# Side-chain swaps in a minibinder against a PRC-barrel protein

A phenylalanine in a glycine-rich loop, with a leucine beside it, is the landmark of this binding site. It belongs to the target, a PRC-barrel domain-containing protein from Sphingomonadaceae.

Target sequence: MTDIVSEYRHDLIASDRVEGTVVYNRQGDKLGKISHFMVDKRSGQVRYALLSFGGFLGMGHVHYPLPWSMLAYDTDKGGYVIELAREVLEQAPHYLDEDRPAFDDAYGRNVYQYYGLIYPW

The starting binder is a helical miniprotein of 74 residues: SLPSLLSANIIYEELKEKDPEATQAVKNYTKSGKPSDKEKFIALMVERLGMSEEEADRIAEAFLFHVRELRANQ

Co-folded model of the target and the binder:
Amino acid sequence: MTDIVSEYRHDLIASDRVEGTVVYNRQGDKLGKISHFMVDKRSGQVRYALLSFGGFLGMGHVHYPLPWSMLAYDTDKGGYVIELAREVLEQAPHYLDEDRPAFDDAYGRNVYQYYGLIYPW
Amino acid sequence: SLPSLLSANIIYEELKEKDPEATQAVKNYTKSGKPSDKEKFIALMVERLGMSEEEADRIAEAFLFHVRELRANQ
């Protein structure tokens, strides 16, 4: 299928269409954007999508690594929705530009465990 | 106590859509730290967006606090 409707294929998305996409909570608040995602070199699976915000008022960005499965695309909003209480996300693992973690397995298990998900790598 | 960095970002993004003048006022306050700049922001939030003075004050202080925290870490 090559017509415009075939662009609704939900099993694939181009990486450059994910990057820069707004992330909302259930209430419709803009939490930030996906700055990029980190792909496991061995499996090709997305290990994290980085929810990022800041860069306003002359300051740098804050990054929240999110397991990909926590993002649900909402065609009405034109972006992703996270179904988390604000307090849960506020206390989640995050880092500033200058404090980038090593993203080793200990870090990944901590992130996935925080969100109640299995770390499969 | 003060709104978190995430909450401050949510408020800032909404403010950018609703009121460019209020957005500029808080930018001025976070740069200067001057009470006069905060008072201008508060007045705009109260008069144009229907916010209480107490809420606007907390928001202004949250912005200043978080901007200073992030600048100190850069």
């Amino acid at each position: 299928m090559t017509d415009i409707v075939s662009e609704y294929r939900h099993d694939l998305i181009a990486s450059d269409r994910v990057e820069g996409t707004v992330v909302y909570n259930r209430q419709g608040d803009k939490l930030g954007k996906i700055s990029h995602f980190m792909v496991d070199k061995r499996s090709g699976q997305v290990r994290y999508a980085l929810l990022s915000f800041g860069g306003f008022l002359g300051m740098g960005h804050v990054h929240y690594p999110l397991p990909w499965s926590m993002l649900a695309y909402d065609t009405d909003k034109g972006g992703y929705v996270i179904e988390l209480a604000r307090e849960v996300l506020e206390q989640a693992p995050h880092y500033l530009d200058e404090d980038r973690p090593a993203f080793d397995d200990a870090y990944g298990r901590n992130v996935y465990q925080y969100y109640g998900l299995i770390y499969p790598w | 106590s003060l709104p978190s960095l995430l909450s401050a970002n949510i408020i800032y993004e909404e403010l950018k859509e609703k009121d460019p003048e209020a957005t500029q006022a808080v930018k001025n306050y976070t740069k200067s730290g001057k009470p006069s700049d905060k008072e201008k922001f508060i007045a705009l939030m109260v008069e144009r967006l229907g916010m209480s003075e107490e809420e606007a004050d907390r928001i202004a202080e949250a912005f200043l606090f978080h901007v200073r925290e992030l600048r100190a870490n850069q």

Every structure and every effect on binding described here comes from computer prediction, with nothing measured. Each design makes one swap in the template, meaning the best binder so far. At the outset, binder helix 1 lies against target residues including L31, F53, R86 and E90, while helices 2 and 4 meet the target loop carrying F56, L57 and M59.

## Design 1: I10Q

Q: What happens when I10Q puts a polar amide into the binder's first helix?

A: The design ranks worse, and the template stays. I10 rests against target D29 and L31, whereas the glutamine variant cannot be placed on the target reliably. Losing a nonpolar contact may be the cost in this setting, but there are no trustworthy new contacts to compare.

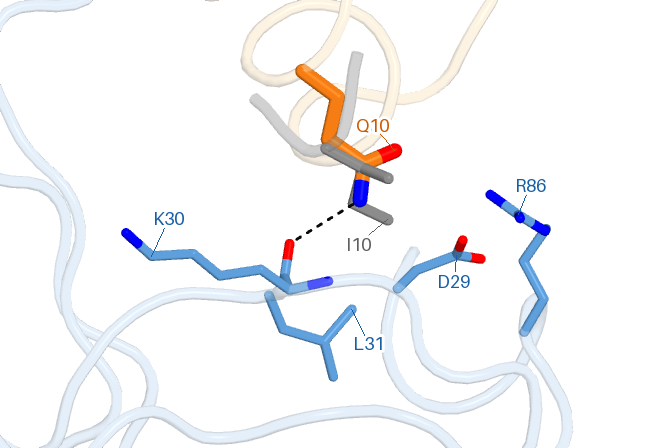
I10Q near target D29, K30, L31 and R86, with the old side chain in gray, the new one in orange and target residues in blue. Each close-up shows one of several predicted models, with close polar atoms joined by dashes; a bond that most other predictions lack is treated as absent in the text.

## Design 2: I10P

Q: How does I10P, a proline at the same position, fare?

A: It also ranks worse and is dropped. Isoleucine's contact with target D29 and L31 again gives way to an uncertain binding arrangement. Proline lacks the backbone NH that helical hydrogen bonds need, so it may also disturb helix 1.

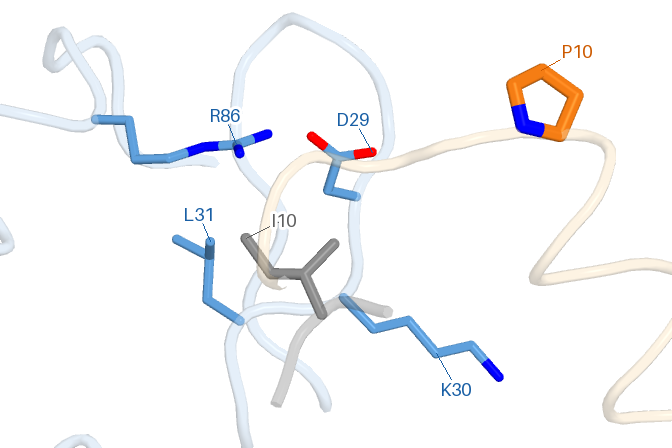
I10P laid onto the template's pose, beside target D29, K30, L31 and R86.

## Design 3: R71M

Q: R71M removes a positive charge from binder helix 4. What follows?

A: The ranking hardly moves, so the template keeps arginine. R71 donates a hydrogen bond to the backbone of target L57, while M71 finds no lasting partner. Elsewhere, binder E13 comes against target K30. The hydrogen bond appears dispensable.

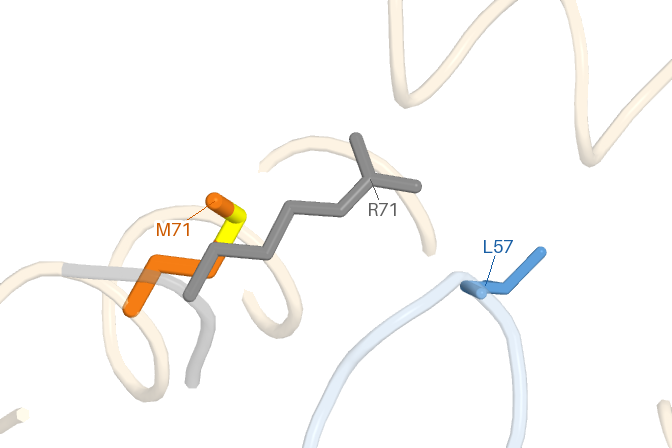
R71M beside target L57.

## Design 4: R71K

Q: And R71K, which keeps the charge on a shorter side chain?

A: This too ranks level with the template, which is unchanged. Lysine trades the hydrogen bond to target L57 for contact with target G58, and binder F63 reaches L57. Both swaps together suggest that position 71 is tolerant.

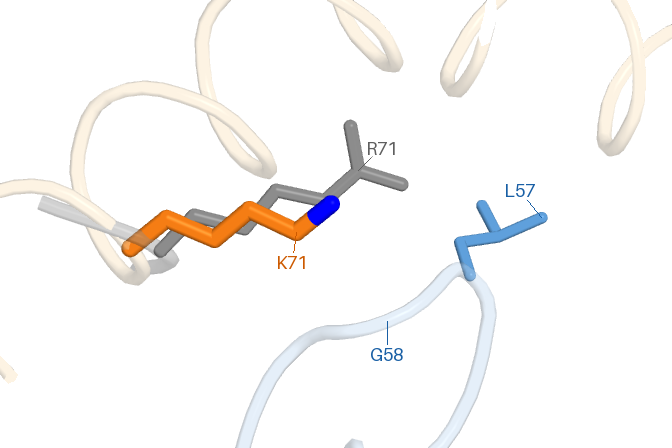
R71K with target L57 and G58.

## Design 5: Q74T

Q: What does Q74T do at the binder's C-terminus?

A: It ranks about the same and is not kept. The backbone of Q74 hydrogen-bonds to target E98, which T74 only grazes, and binder T30 loses touch with target L57. Chain ends are often mobile, which may be why this one matters little.

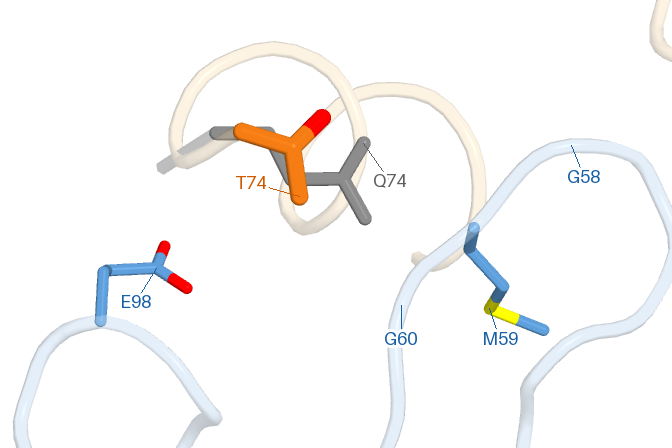
Q74T near target G58, M59, G60 and E98.

## Design 6: Y12F

Q: Y12F takes the hydroxyl off a ring in binder helix 1. How does it compare?

A: The two rank alike, and tyrosine stays. Y12 leans on target F56, and F12 touches both F56 and L57. The ring probably supplies what this greasy loop needs, with or without the hydroxyl.

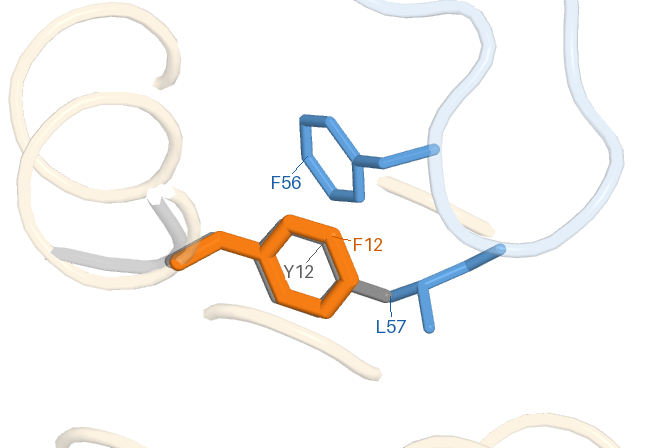
Y12F against target F56 and L57.

## Design 7: S7D

Q: What comes of S7D, which adds a negative charge early in binder helix 1?

A: The design ranks far better and becomes the template. S7 hydrogen-bonds to target R86 and E90. D7 instead forms a salt bridge with R86, although it sits near the like charge of E90.

The whole binder also shifts. Its L5 gains target F56 and H94, and its L6 gains target Y64 while leaving E90. Hydrogen bonds from binder S4 to target E90 and from binder N9 to the target L31 backbone disappear. Pairing a carboxylate with arginine plausibly outweighs the repulsion, though the shift may contribute too.

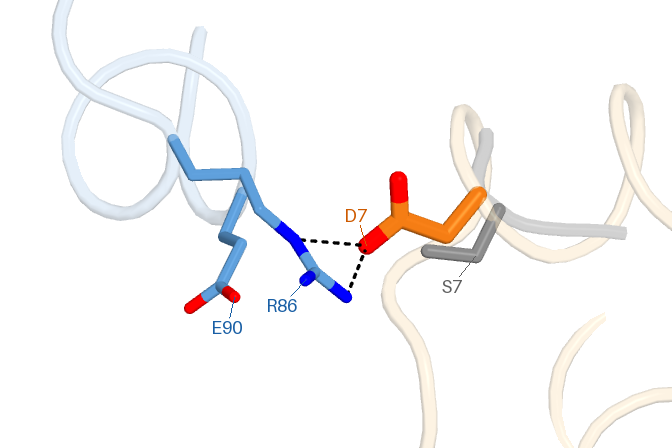
S7D with target R86 and E90.

## Design 8: T30M

Q: With D7 in place, where does T30M in binder helix 2 land?

A: It ranks worse, so threonine remains. T30 touches target L57, whereas the longer methionine reaches target F56. Binder L5 and A8 lose F56, L5 also loses target H94, and the earlier hydrogen bonds of binder S4 and N9 return. Methionine may compete with helix 1 for F56 and partly undo the shift.

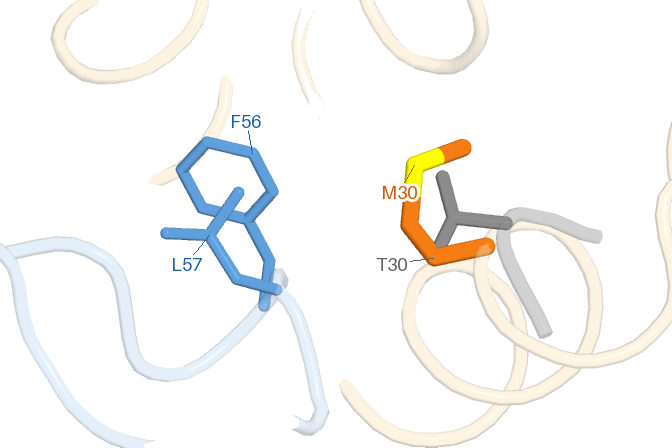
T30M near target F56 and L57, with the old binder laid onto the new pose.

## Design 9: V67I

Q: V67I adds one carbon to a side chain in binder helix 4. What is the effect?

A: The result ranks far worse and is discarded. V67 contacts target L57, and I67 contacts both L57 and M59. Around it, binder K27, H66 and L70 lose target L57, F56 and M59 respectively, while binder Q74 gains target D99. Isoleucine may unsettle how its neighbors fit the loop, though the contacts do not clearly explain so large a drop.

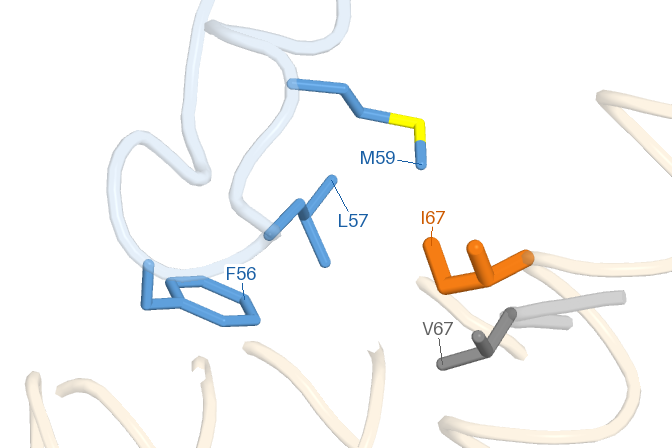
V67I beside target F56, L57 and M59.

## Design 10: N9L

Q: How does the binder respond to N9L, a nonpolar residue of similar size in helix 1?

A: It ranks better, making S7D+N9L the template. N9 lies against target F53 and F56, and leucine keeps both while extending to target V62 and Y64. This hydrophobic pocket likely suits leucine because burying an amide without a hydrogen-bond partner is costly. Among other adjustments, binder E13 gains a hydrogen bond to the target G54 backbone, binder L70 reaches target F56, and binder L5 leaves target F53 and F56.

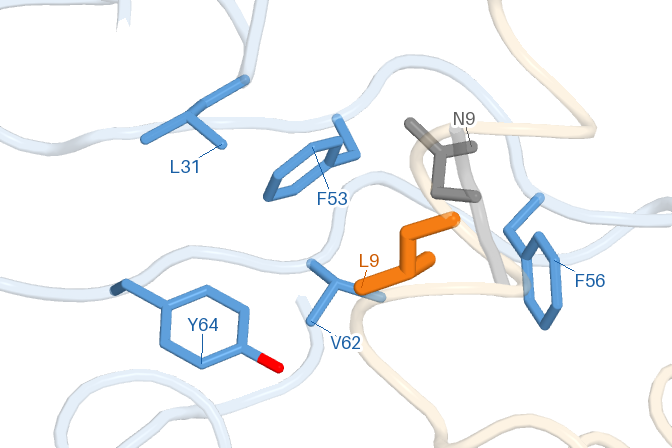
N9L among target L31, F53, F56, V62 and Y64.

## Design 11: K16R

Q: K16R exchanges one basic residue for another in binder helix 1. Does the ranking change?

A: Not appreciably, and lysine is retained. K16 only brushes target G54 and G55, while R16 hydrogen-bonds to the G54 backbone. Such a bond may gain little over those that both groups can make with water.

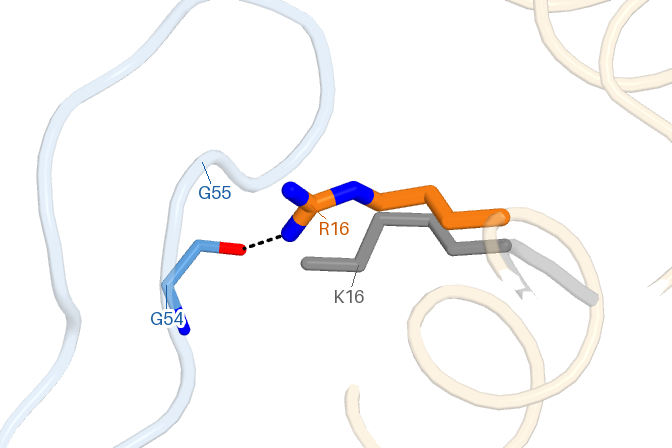
K16R next to target G54 and G55.

## Design 12: L9I

Q: What if L9I replaces the binder's new leucine with its isomer?

A: That design ranks far worse, and leucine stays. I9 still meets target F53, F56 and V62 but misses Y64. Isoleucine branches closer to the backbone, so it probably fills the far end of the pocket less well.

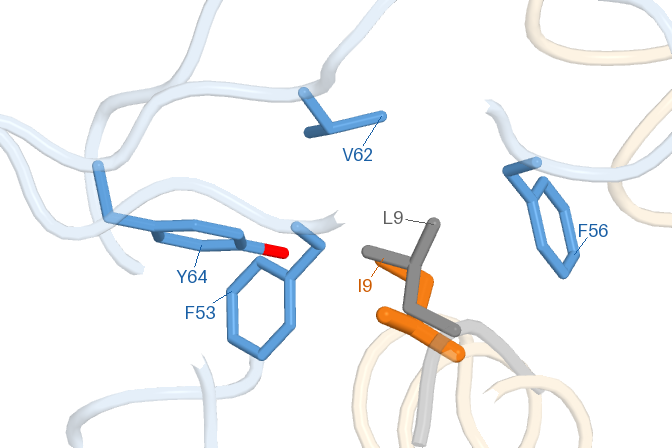
L9I with target F53, F56, V62 and Y64.

## Design 13: L9V

Q: Where does L9V, with its smaller side chain, place?

A: Valine likewise ranks far worse and is set aside. It keeps target F53, F56 and V62 and loses Y64. Binder L6 picks up Y64, and binder L5 and Y12 gain target F56 and G55, without rescuing the design. Leucine's reach seems important, and its greater ease in a helix than valine or isoleucine may help as well.

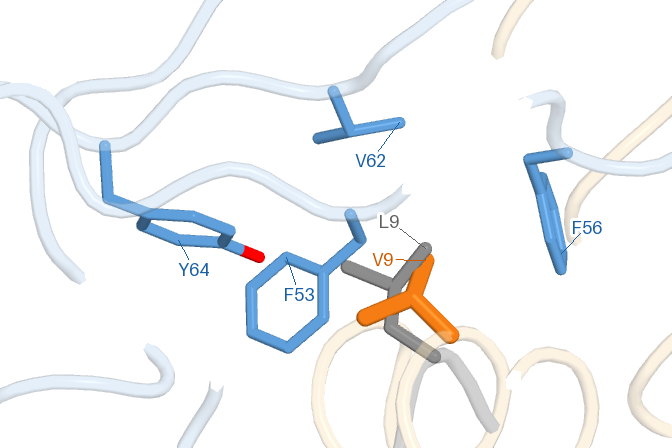
L9V with target F53, F56, V62 and Y64.

## Design 14: I10L

Q: One position along the binder, what does the isomer swap I10L bring?

A: It ranks on a par with the template, which keeps isoleucine. I10 now touches target L31 and F53, and L10 touches only F53. In this template, nonpolar contact with L31 apparently counts for little.

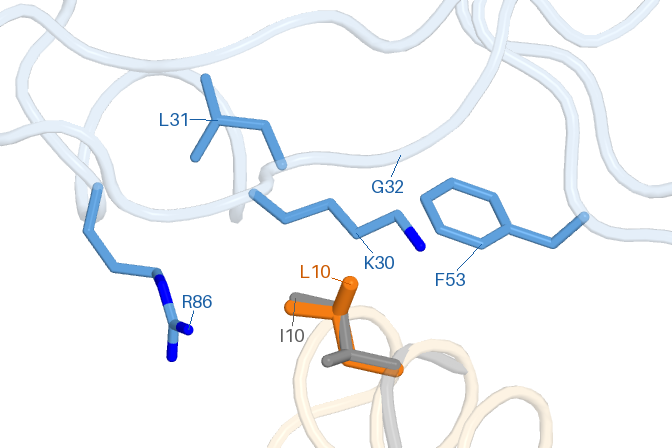
I10L near target K30, L31, G32, F53 and R86.

## Design 15: I10Q

Q: How does I10Q fare on the S7D+N9L template?

A: Here it ranks better and is carried forward. Where isoleucine offers only nonpolar contact with target L31 and F53, glutamine stays against F53 and hydrogen-bonds to the L31 backbone and to target R86. Binder K16 also gains a hydrogen bond to the target G54 backbone.

The same swap ranks worse in the starting binder. The intervening swaps probably position helix 1 so that the amide finds partners, but these designs do not separate the roles of S7D and N9L in that change.

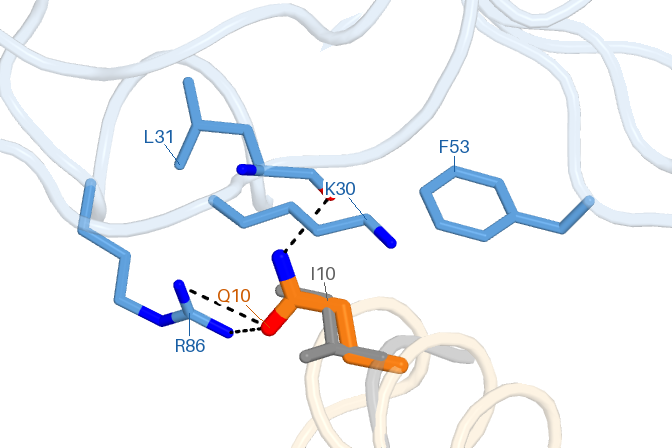
I10Q with target K30, L31, F53 and R86.

## Design 16: L6D

Q: L6D puts another aspartate beside the binder's D7. What is the result?

A: The design ranks far worse, so the template holds. L6 nestles among target F53, R86, L89 and E90. D6 forms a salt bridge with R86, hydrogen-bonds to target N25 and touches target L31, but it gives up F53 and L89 and sits near the target's acidic D29 and E90. Binder S4 and L5 also rearrange their contacts. Lost hydrophobic burial and charge repulsion likely outweigh the new polar bonds.

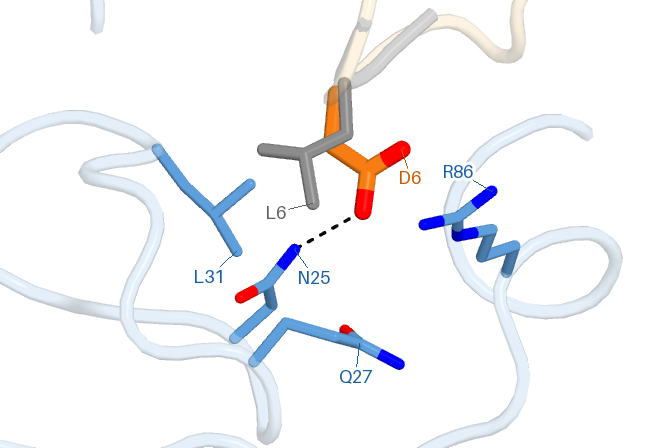
L6D near target N25, Q27, L31 and R86, with the old binder laid onto the new pose.

## Design 17: V67W

Q: What happens when V67W places a large aromatic ring in binder helix 4?

A: The ranking is essentially unchanged, and valine stays. Both side chains contact target L57 and M59, and tryptophan adds a hydrogen bond to the L57 backbone. Binder Y12 and K16 gain hydrogen bonds to the backbones of target L57 and G55, while binder Q74 lets go of target E98. These changes may offset one another. Since tryptophan is tolerated, bulk alone is an unlikely explanation for V67I, although the two swaps are made in different templates.

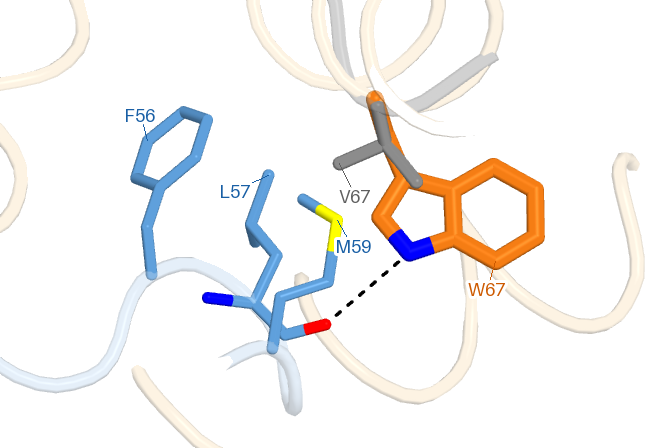
V67W against target F56, L57 and M59.

## The final binder

The best design overall is design 15, S7D+N9L+I10Q. It ranks far better than the starting binder, and its interface is predicted with confidence.

Final sequence: SLPSLLDALQIYEELKEKDPEATQAVKNYTKSGKPSDKEKFIALMVERLGMSEEEADRIAEAFLFHVRELRANQ

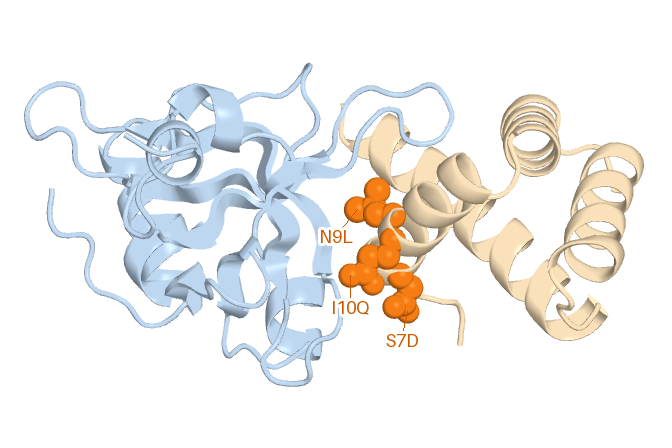
The final complex, with the target in pale blue, the binder in pale orange and the side chains of S7D+N9L+I10Q as orange spheres.

## What this target wants from a binder

The predictions favor a first helix that matches a hydrophobic patch and its polar rim residue by residue. At binder position 9 they favor leucine, which spans target F53, F56, V62 and Y64. Leucine at position 6 covers target F53 and L89. Aspartate at position 7 pairs with target R86, and once D7 and L9 are present, glutamine at position 10 links R86 to the target L31 backbone.

The target's F56, L57 and M59 loop is cradled by binder Y12, K27, T30, F63, V67 and L70, largely through nonpolar contact. No swap tried among these improves the ranking. The swaps at binder positions 16, 71 and 74 make little difference, so an extra hydrogen bond does not by itself promise stronger predicted binding.

The predictions argue against isoleucine or valine at binder position 9, aspartate at 6, proline at 10, methionine at 30 and isoleucine at 67. Each verdict belongs to the template in which it is reached, and as I10Q shows, a swap can deserve another look after its neighbors change.